Mutating an antibody Fv against a Planctomycetota clan AA aspartic protease

The target was a clan AA aspartic protease from Planctomycetota, possibly just one domain of the full protein. The site comprised a short helix, the loop after it and neighbouring strands.

Target sequence: MTGSSGMIEGRIDNNVEAFVDLEIQLDDTTHTIAFLVDTGFNGFLSIPFRLVHQLGLPLSDVQQGVTADGRSSFFDTVELTVIWHGNPLTVQAQVLDEPLLGTRLLRGSKIEAAWIQGGMFQIELILDG

Starting Fv: VH: EVQLVESGGGVVQPGRSLRLSCAASGFTFSSYVMHWVRQAPGKGPEWVAVINGRTGKKHSADSVKGRFTISRDNSFNTLYLQMNSLGPEDTAVYYCAREALEPLTRSQPVEEGFWGQGTLVTVSS VL: QSVLTQPPSVSGAPGQRVTISCTGSSSNIGDDNYVHWYQQLPGRAPKLLIFDNNKRASGVPDRFSGSKSGTSASLAITGLQTEDEAYYYCQSSNYKLWRQVFGGGTKVTVL

The predicted pose of the binder on its target:
Amino acid sequence: MTGSSGMIEGRIDNNVEAFVDLEIQLDDTTHTIAFLVDTGFNGFLSIPFRLVHQLGLPLSDVQQGVTADGRSSFFDTVELTVIWHGNPLTVQAQVLDEPLLGTRLLRGSKIEAAWIQGGMFQIELILDG
Amino acid sequence: EVQLVESGGGVVQPGRSLRLSCAASGFTFSSYVMHWVRQAPGKGPEWVAVINGRTGKKHSADSVKGRFTISRDNSFNTLYLQMNSLGPEDTAVYYCAREALEPLTRSQPVEEGFWGQGTLVTVSS
Amino acid sequence: QSVLTQPPSVSGAPGQRVTISCTGSSSNIGDDNYVHWYQQLPGRAPKLLIFDNNKRASGVPDRFSGSKSGTSASLAITGLQTEDEAYYYCQSSNYKLWRQVFGGGTKVTVL
């Protein structure tokens, strides 16, 4: 038993990129989706239109956002409920080319990683006691 | 082995209705977006309709909108096409097709698109 | 008239390279669209070769490749073989709008 929501485990893949699998709640079902951890992405999560279509997710209104280069842009969004450290969290995900995990979701976390093929990767909540 | 087997085709008179079925096996039917695509003799394919596996959300081509309805029964792994007000322009081989499934995790293989062998619908007086 | 334009035929000798173009309007084959390619042998259902512009389906030899730029997509067959003689169709999907359109097909003849 662990009731702890303080640790999420991922891994470093063959391309030395960090991935974590997160559960997404959709109505009565859950789906596990692999997200690339991208500290240059300032949102919560992103998913591609291919997965929006495949999972039948309703698009939200167009949102204005800031891309990694600091420019203002408009993005399609979708609402996702992710299990984040054991708790459901509803976020607005941007529709981009890849499933990304961004700094807005990582806020308050410590990352530990071994940047080698097959290395460990962990996201730990920073708890104040 | 992935299989899609269409049935229900035949010769019908203009103005009549016909219901096509597609029996699916060898894969998790409810996970896949499914399509009907038709091919008139001597012509290229024409997309007819699409339906999502999870939500049942559907959309049809303008050429058949209001006349054809795609549906599915995930409990019996079956896709349907209800075709009303048939005309000679609807004569074609009708294919059931599954859309490729983008893997959700790195451990899942790519699951490719697949078409059945089709069922012929001929609308003739 | 097909929504996507393909040449009606192309030909090549065994071992040669052939390419098949697929063009359309920006709404039918533009930035928001993904292109797929199918091979159809006589009397058979179409078989997927390339999906999402450039991804090869399982079991498809690497002499088949796809690309997309602007409002144009291309299927290339290198090292042409006699069994490649078939009809080839492009299809464009818009996943945001749930819209699919096909080309009219190209007959590949192996000389």

All structures and outcomes here were computed from predicted interfaces, and none was measured. Binder residues carry H: (heavy) or L: (light), and target residues have no prefix. Numbering is sequential along each chain, not by an antibody scheme.

In the starting model, CDR-H3 ran past Arg50, His53 and Gln54 on the helix and reached the strand at Ala34. CDR-H2 met the end of the helix, while the light chain contacted Phe49, Arg50 and His53.

The binder was first changed by H:p.Glu102Gln and L:p.Lys96Arg, and predicted binding improved. In CDR-H3, H:Gln102 kept the backbone hydrogen bond to Gln54 and the packing on Arg50, but left Leu51. In CDR-L3, L:Arg96 retained the Phe49 contact and Asp76 salt bridge while losing Leu59. Nearby, L:Tyr34 gained packing on Arg50 and L:Tyr95 a backbone bond to His53, whereas H:Ala100 lost its bond to Arg50. Neither mutation could be credited alone, and both entered the working design.

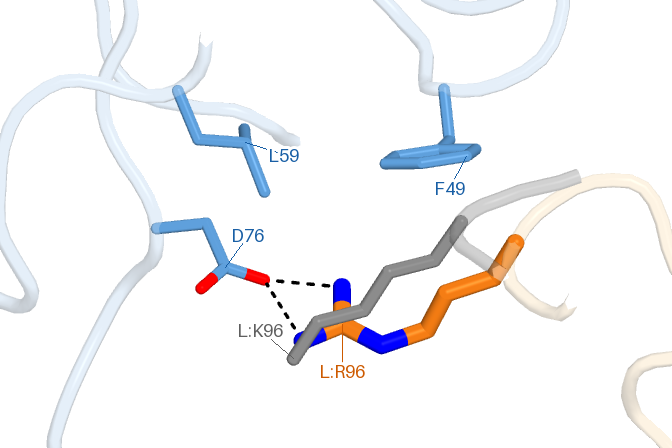
L:p.Lys96Arg beside Phe49, Leu59 and Asp76, with the old side chain gray, the new one orange and target residues blue. These views use one predicted model apiece and draw its polar contacts as dashes; the text goes by what most predictions agree on, which may be fewer bonds.

H:p.Thr105Pro and H:p.Arg106Pro, applied to that design, yielded a far looser predicted binder. H:Pro105 packed on Asp21, Thr32 and Ala34, which the threonine had only grazed, but H:Pro106 lost the Phe19 contact. H:Leu104 also lost its main-chain hydrogen bond with Ala34. Consecutive prolines may have held CDR-H3 in a shape unable to pair with the strand. The mutant was dropped.

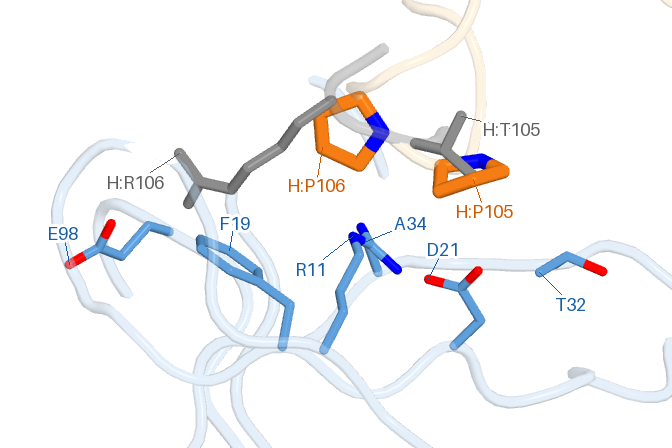
H:p.Thr105Pro and H:p.Arg106Pro with Phe19, Asp21, Thr32 and Ala34.

What H:p.Asn52Gln and H:p.Leu101Pro produced was tighter modelled binding. The longer amide in CDR-H2 kept the hydrogen bonds to the backbone of His53 and Gln54 and also reached Gly56. H:Pro101 only brushed Gln54, where leucine had packed, but H:Ala100 regained its Arg50 bond and H:Gln102 picked up Leu51. Extra reach, a stiffer loop or both may have helped. Both mutations were kept.

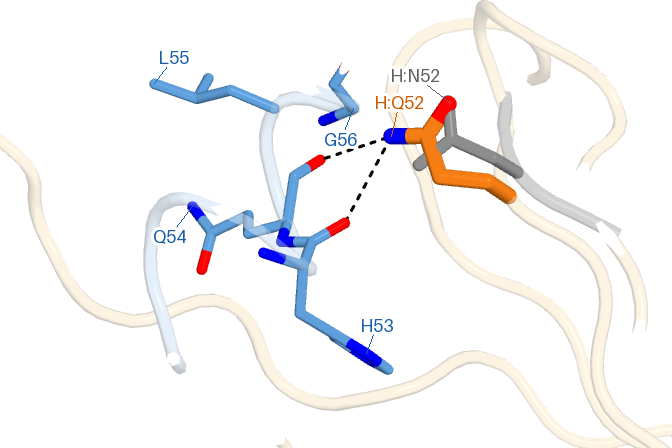
H:p.Asn52Gln beside His53, Gln54, Leu55 and Gly56.

Checked in silico, H:p.Gln102Tyr looked like a downgrade. The ring added packing on Pro48 and Pro99, yet H:Leu104 came off Ile33 and Leu51, and H:Glu99 stopped packing on His53. The bulkier residue apparently made its contacts at its neighbours' expense, so glutamine stayed.

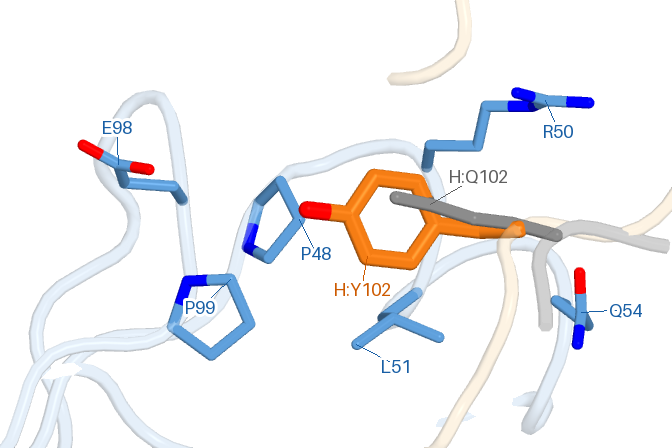
H:p.Gln102Tyr among Pro48, Arg50, Leu51, Gln54 and Pro99.

With H:p.Gln52Ser and H:p.Arg106Asp, predicted binding stayed about where it was. The short serine lost the bonds to the helix backbone. H:Asp106 gave up Asp13 and Phe19 for a salt bridge with Arg11, and H:Glu99 gained one with Arg50. Gains and losses may have cancelled, and the working design was unchanged.

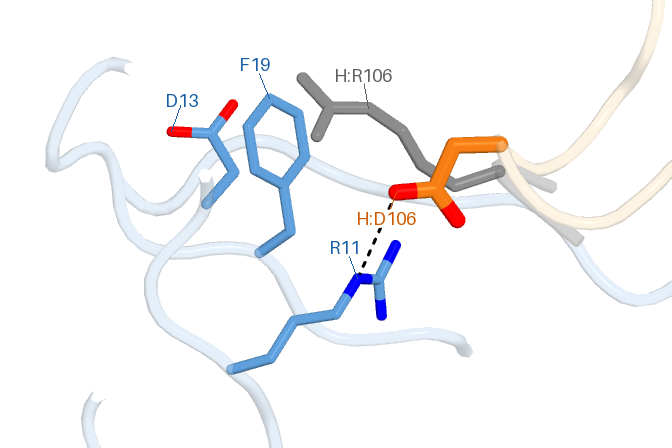
H:p.Arg106Asp with Arg11, Asp13 and Phe19.

The next change was H:p.Ala100Thr, and what followed was enhanced predicted binding. The residue's own contact, a backbone hydrogen bond to Arg50, was unaltered. Around it, H:Glu99 formed a salt bridge with Arg50, H:Pro101 settled on Gln54 and H:Thr105 on Asp21, while H:Gln102 lost Leu51 and L:Arg96 its Asp76 bridge. The benefit was probably indirect, with the small branched side chain adjusting the loop's shape. Threonine was carried forward.

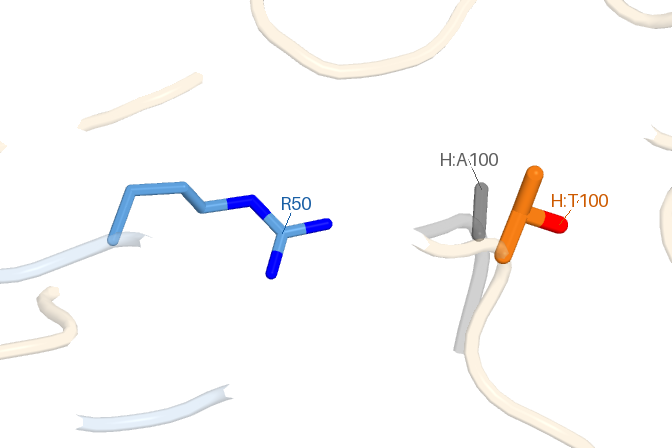
H:p.Ala100Thr next to Arg50.

Applying L:p.Asp52Trp and L:p.Tyr95Ile gave a much looser binder in the model. Both new residues still packed on Arg50, but the salt bridge from CDR-L2 and the tyrosine's hydrogen bond were gone. Arg50 also lost its links to H:Glu99 and H:Thr100. Hydrophobic contact seemed a poor substitute for polar partners around this charged group, and neither mutation was kept.

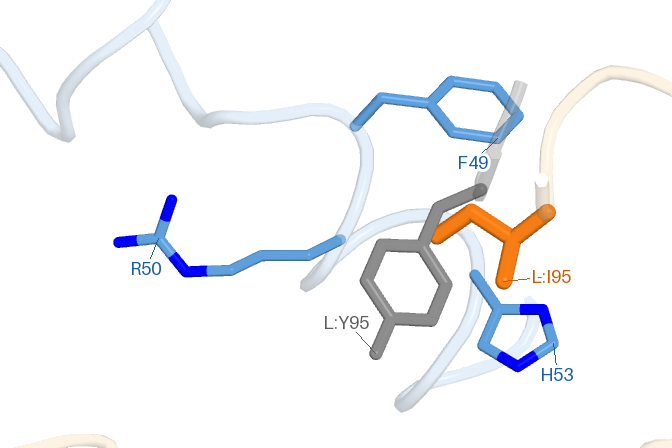
L:p.Tyr95Ile against Phe49, Arg50 and His53.

H:p.Val50Thr with H:p.Thr105Ser produced far weaker computed binding. H:Val50 had made only a glancing contact with His53, and threonine made no steady one. H:Ser105, lacking threonine's methyl, no longer packed on Asp21, Thr32 and Ile33. H:Gln52 lost its hold on Gln54 and Gly56, and the H:Glu99 salt bridge broke. Both loops appeared disturbed, so the blame could not be divided, and the pair was discarded.

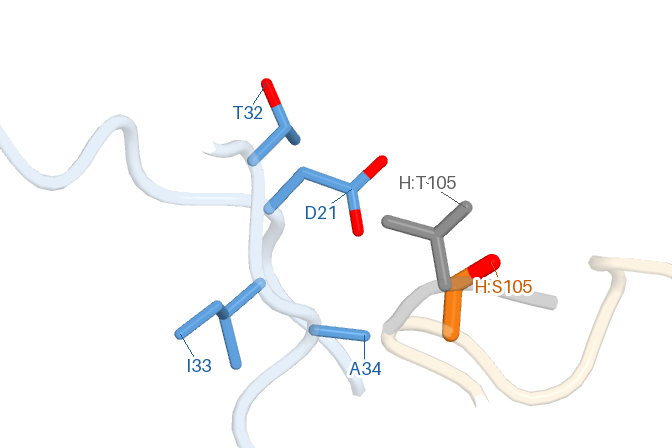
H:p.Thr105Ser with Asp21, Thr32, Ile33 and Ala34.

In silico, H:p.Glu99Gln with L:p.Tyr95Leu looked like a large downgrade, although the complex could not be placed reliably and its contacts were unknown. The mutations removed an acid and a hydroxyl-bearing ring that had both engaged Arg50 and His53, which offered a plausible but unconfirmed explanation. The working design stood.

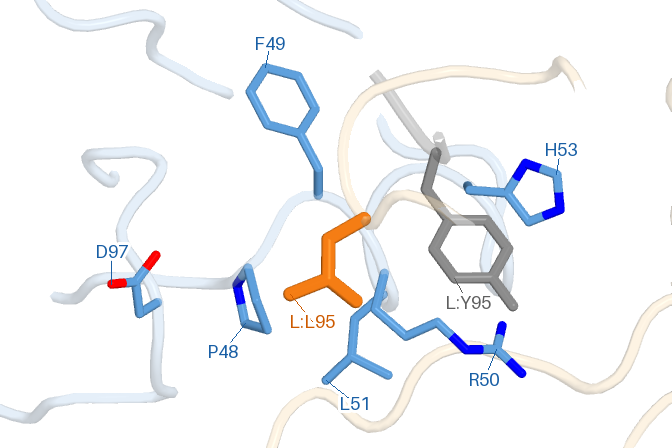
L:p.Tyr95Leu, with the mutant laid onto the earlier design's pose, near Phe49, Arg50 and His53.

Predicted binding went down sharply with H:p.Gln52Asn and L:p.Arg96Lys, which restored two starting residues. H:Asn52 still bonded to the helix backbone but fell short of Gly56, and L:Lys96 recovered the Asp76 bridge. Packing by H:Pro101, H:Thr105 and L:Tyr34 was lost. This suggested that at least one of H:Gln52 and L:Arg96 supported the wider interface, and both stayed.

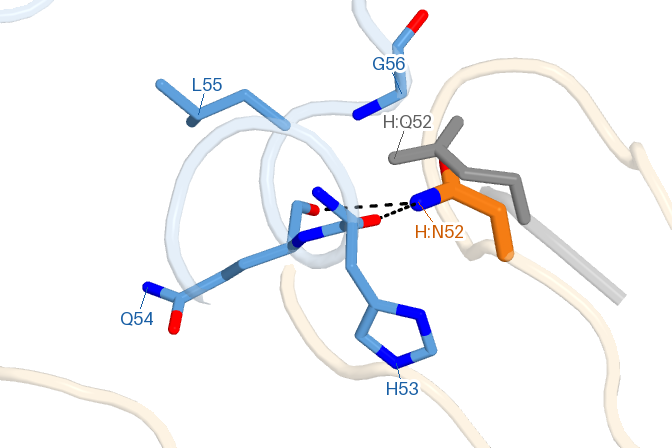
H:p.Gln52Asn alongside His53, Gln54, Leu55 and Gly56.

The binder was then changed by H:p.Leu104Arg and L:p.Tyr34Thr, with a large predicted impairment. The leucine had rested on a hydrophobic patch of Ile33, Leu51 and Leu55. Arginine, presumably ill suited to that patch, only skimmed Asp21, Thr32 and Ala34 and lost the main-chain bond. L:Thr34 in CDR-L1 also lost the Arg50 contact, so either mutation could have contributed. Neither was retained.

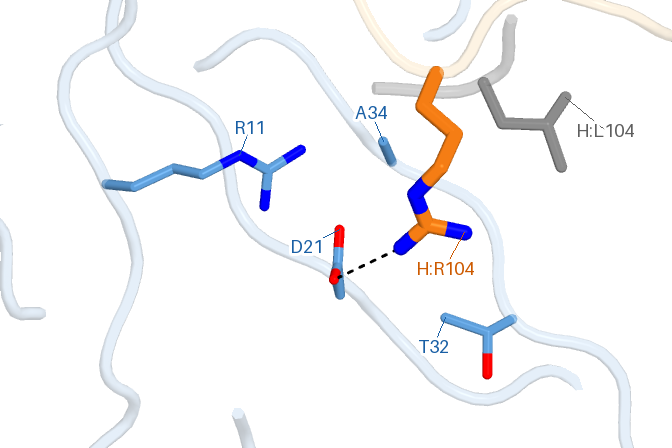
H:p.Leu104Arg, with the old binder laid onto the new pose, near Arg11, Asp21, Thr32 and Ala34.

H:p.Thr100Tyr, applied alone, yielded a far looser predicted binder. The backbone bond to Arg50 survived, but the ring found no target contact. H:Pro101 left Gln54 and H:Thr105 left Asp21, while the H:Gln102 contact with Leu51 and the Asp76 bridge returned. These modest shifts did not explain so large a drop, though they fitted a role for this position in shaping the loop. Threonine remained.

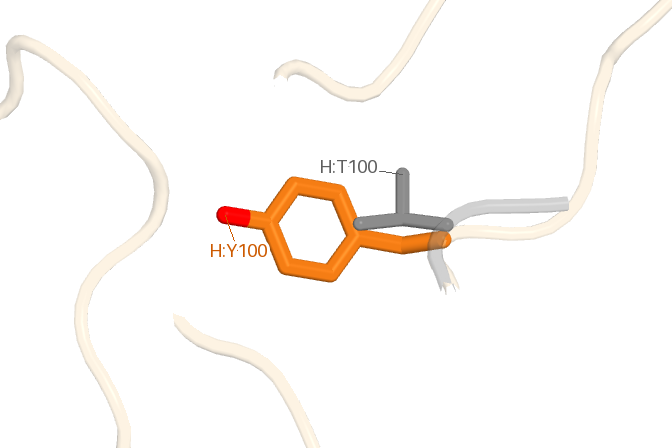
H:p.Thr100Tyr, with no target residue close enough to be drawn.

What H:p.Gln52Tyr and H:p.Glu99Tyr produced was much weaker predicted binding, with no trustworthy pose to inspect. Two large rings replaced polar groups that had bonded to the helix, so crowding or loss of the Arg50 salt bridge could only be guessed at. The mutant was set aside.

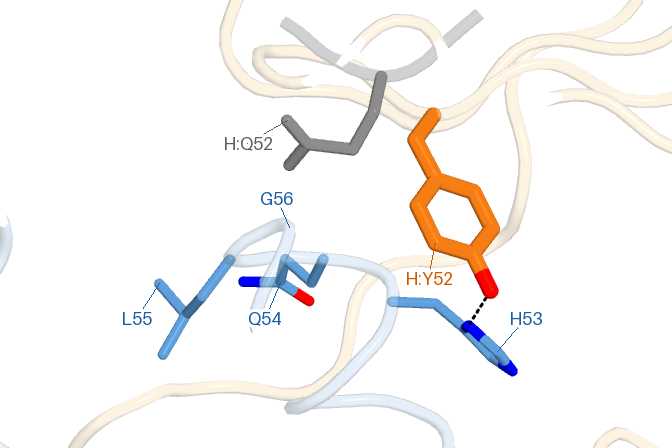
H:p.Gln52Tyr with His53, Gln54, Leu55 and Gly56.

Checked computationally, H:p.Thr100Asn with L:p.Tyr95Asn looked like a downgrade. H:Asn100 kept the backbone bond to Arg50. L:Asn95 hydrogen-bonded to His53 but no longer reached Phe49 or Arg50, and the H:Glu99 salt bridge disappeared. Poorer coverage of the helix was a likely cause, though the two mutations were not separated. Neither was adopted.

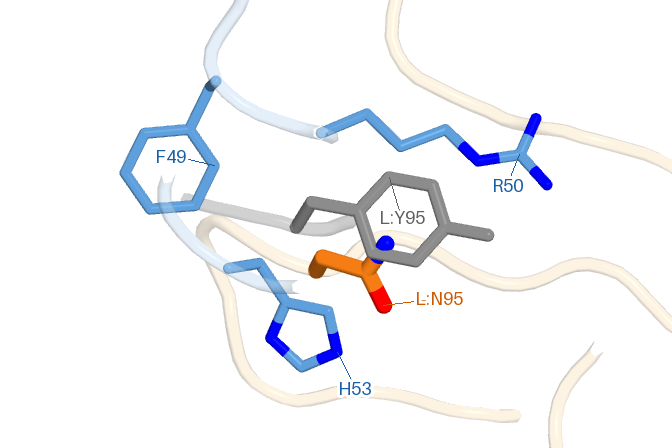
L:p.Tyr95Asn beside Phe49, Arg50 and His53.

The best design carried H:p.Asn52Gln, H:p.Ala100Thr, H:p.Leu101Pro, H:p.Glu102Gln and L:p.Lys96Arg. It had a confidently modelled interface and was predicted to bind far better than the start.

Final Fv: VH: EVQLVESGGGVVQPGRSLRLSCAASGFTFSSYVMHWVRQAPGKGPEWVAVIQGRTGKKHSADSVKGRFTISRDNSFNTLYLQMNSLGPEDTAVYYCARETPQPLTRSQPVEEGFWGQGTLVTVSS VL: QSVLTQPPSVSGAPGQRVTISCTGSSSNIGDDNYVHWYQQLPGRAPKLLIFDNNKRASGVPDRFSGSKSGTSASLAITGLQTEDEAYYYCQSSNYRLWRQVFGGGTKVTVL

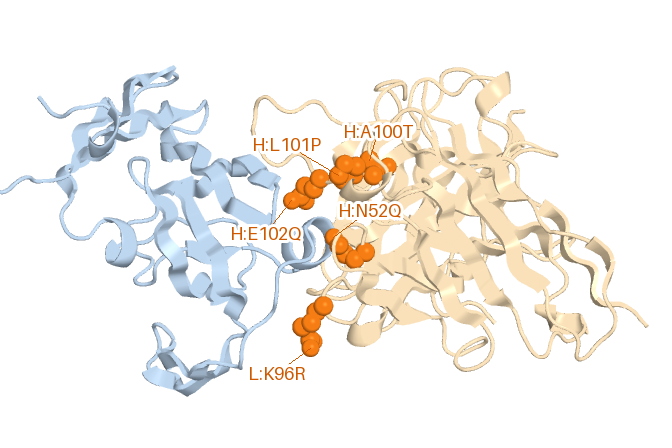
The whole final complex, with the target pale blue, the binder pale orange and side chains that differ from the start as orange spheres.

Overall, the predictions favored surrounding Arg50 with acids at H:Glu99 and L:Asp52 and tyrosines at L:Tyr34 and L:Tyr95, the latter also spanning Phe49 and His53. On the strand side, they favored hydrophobic H:Leu104 on Ile33, Leu51 and Leu55, its backbone paired with Ala34 and H:Thr105 packed alongside. The preferred combination also had a long amide at H:Gln52 to meet the helix end, and L:Arg96 against Phe49. Most of this evidence came from paired mutations, while single ones supported threonine over alanine or tyrosine at H:100, and glutamine over tyrosine at H:102.

The models argued against bulky rings at those two positions, paired prolines at H:105 and H:106, and mutants that stripped Arg50 of polar partners or put a charge at H:104. The Asp76 salt bridge seemed not worth chasing, since it returned in several much poorer mutants and the best design did without it.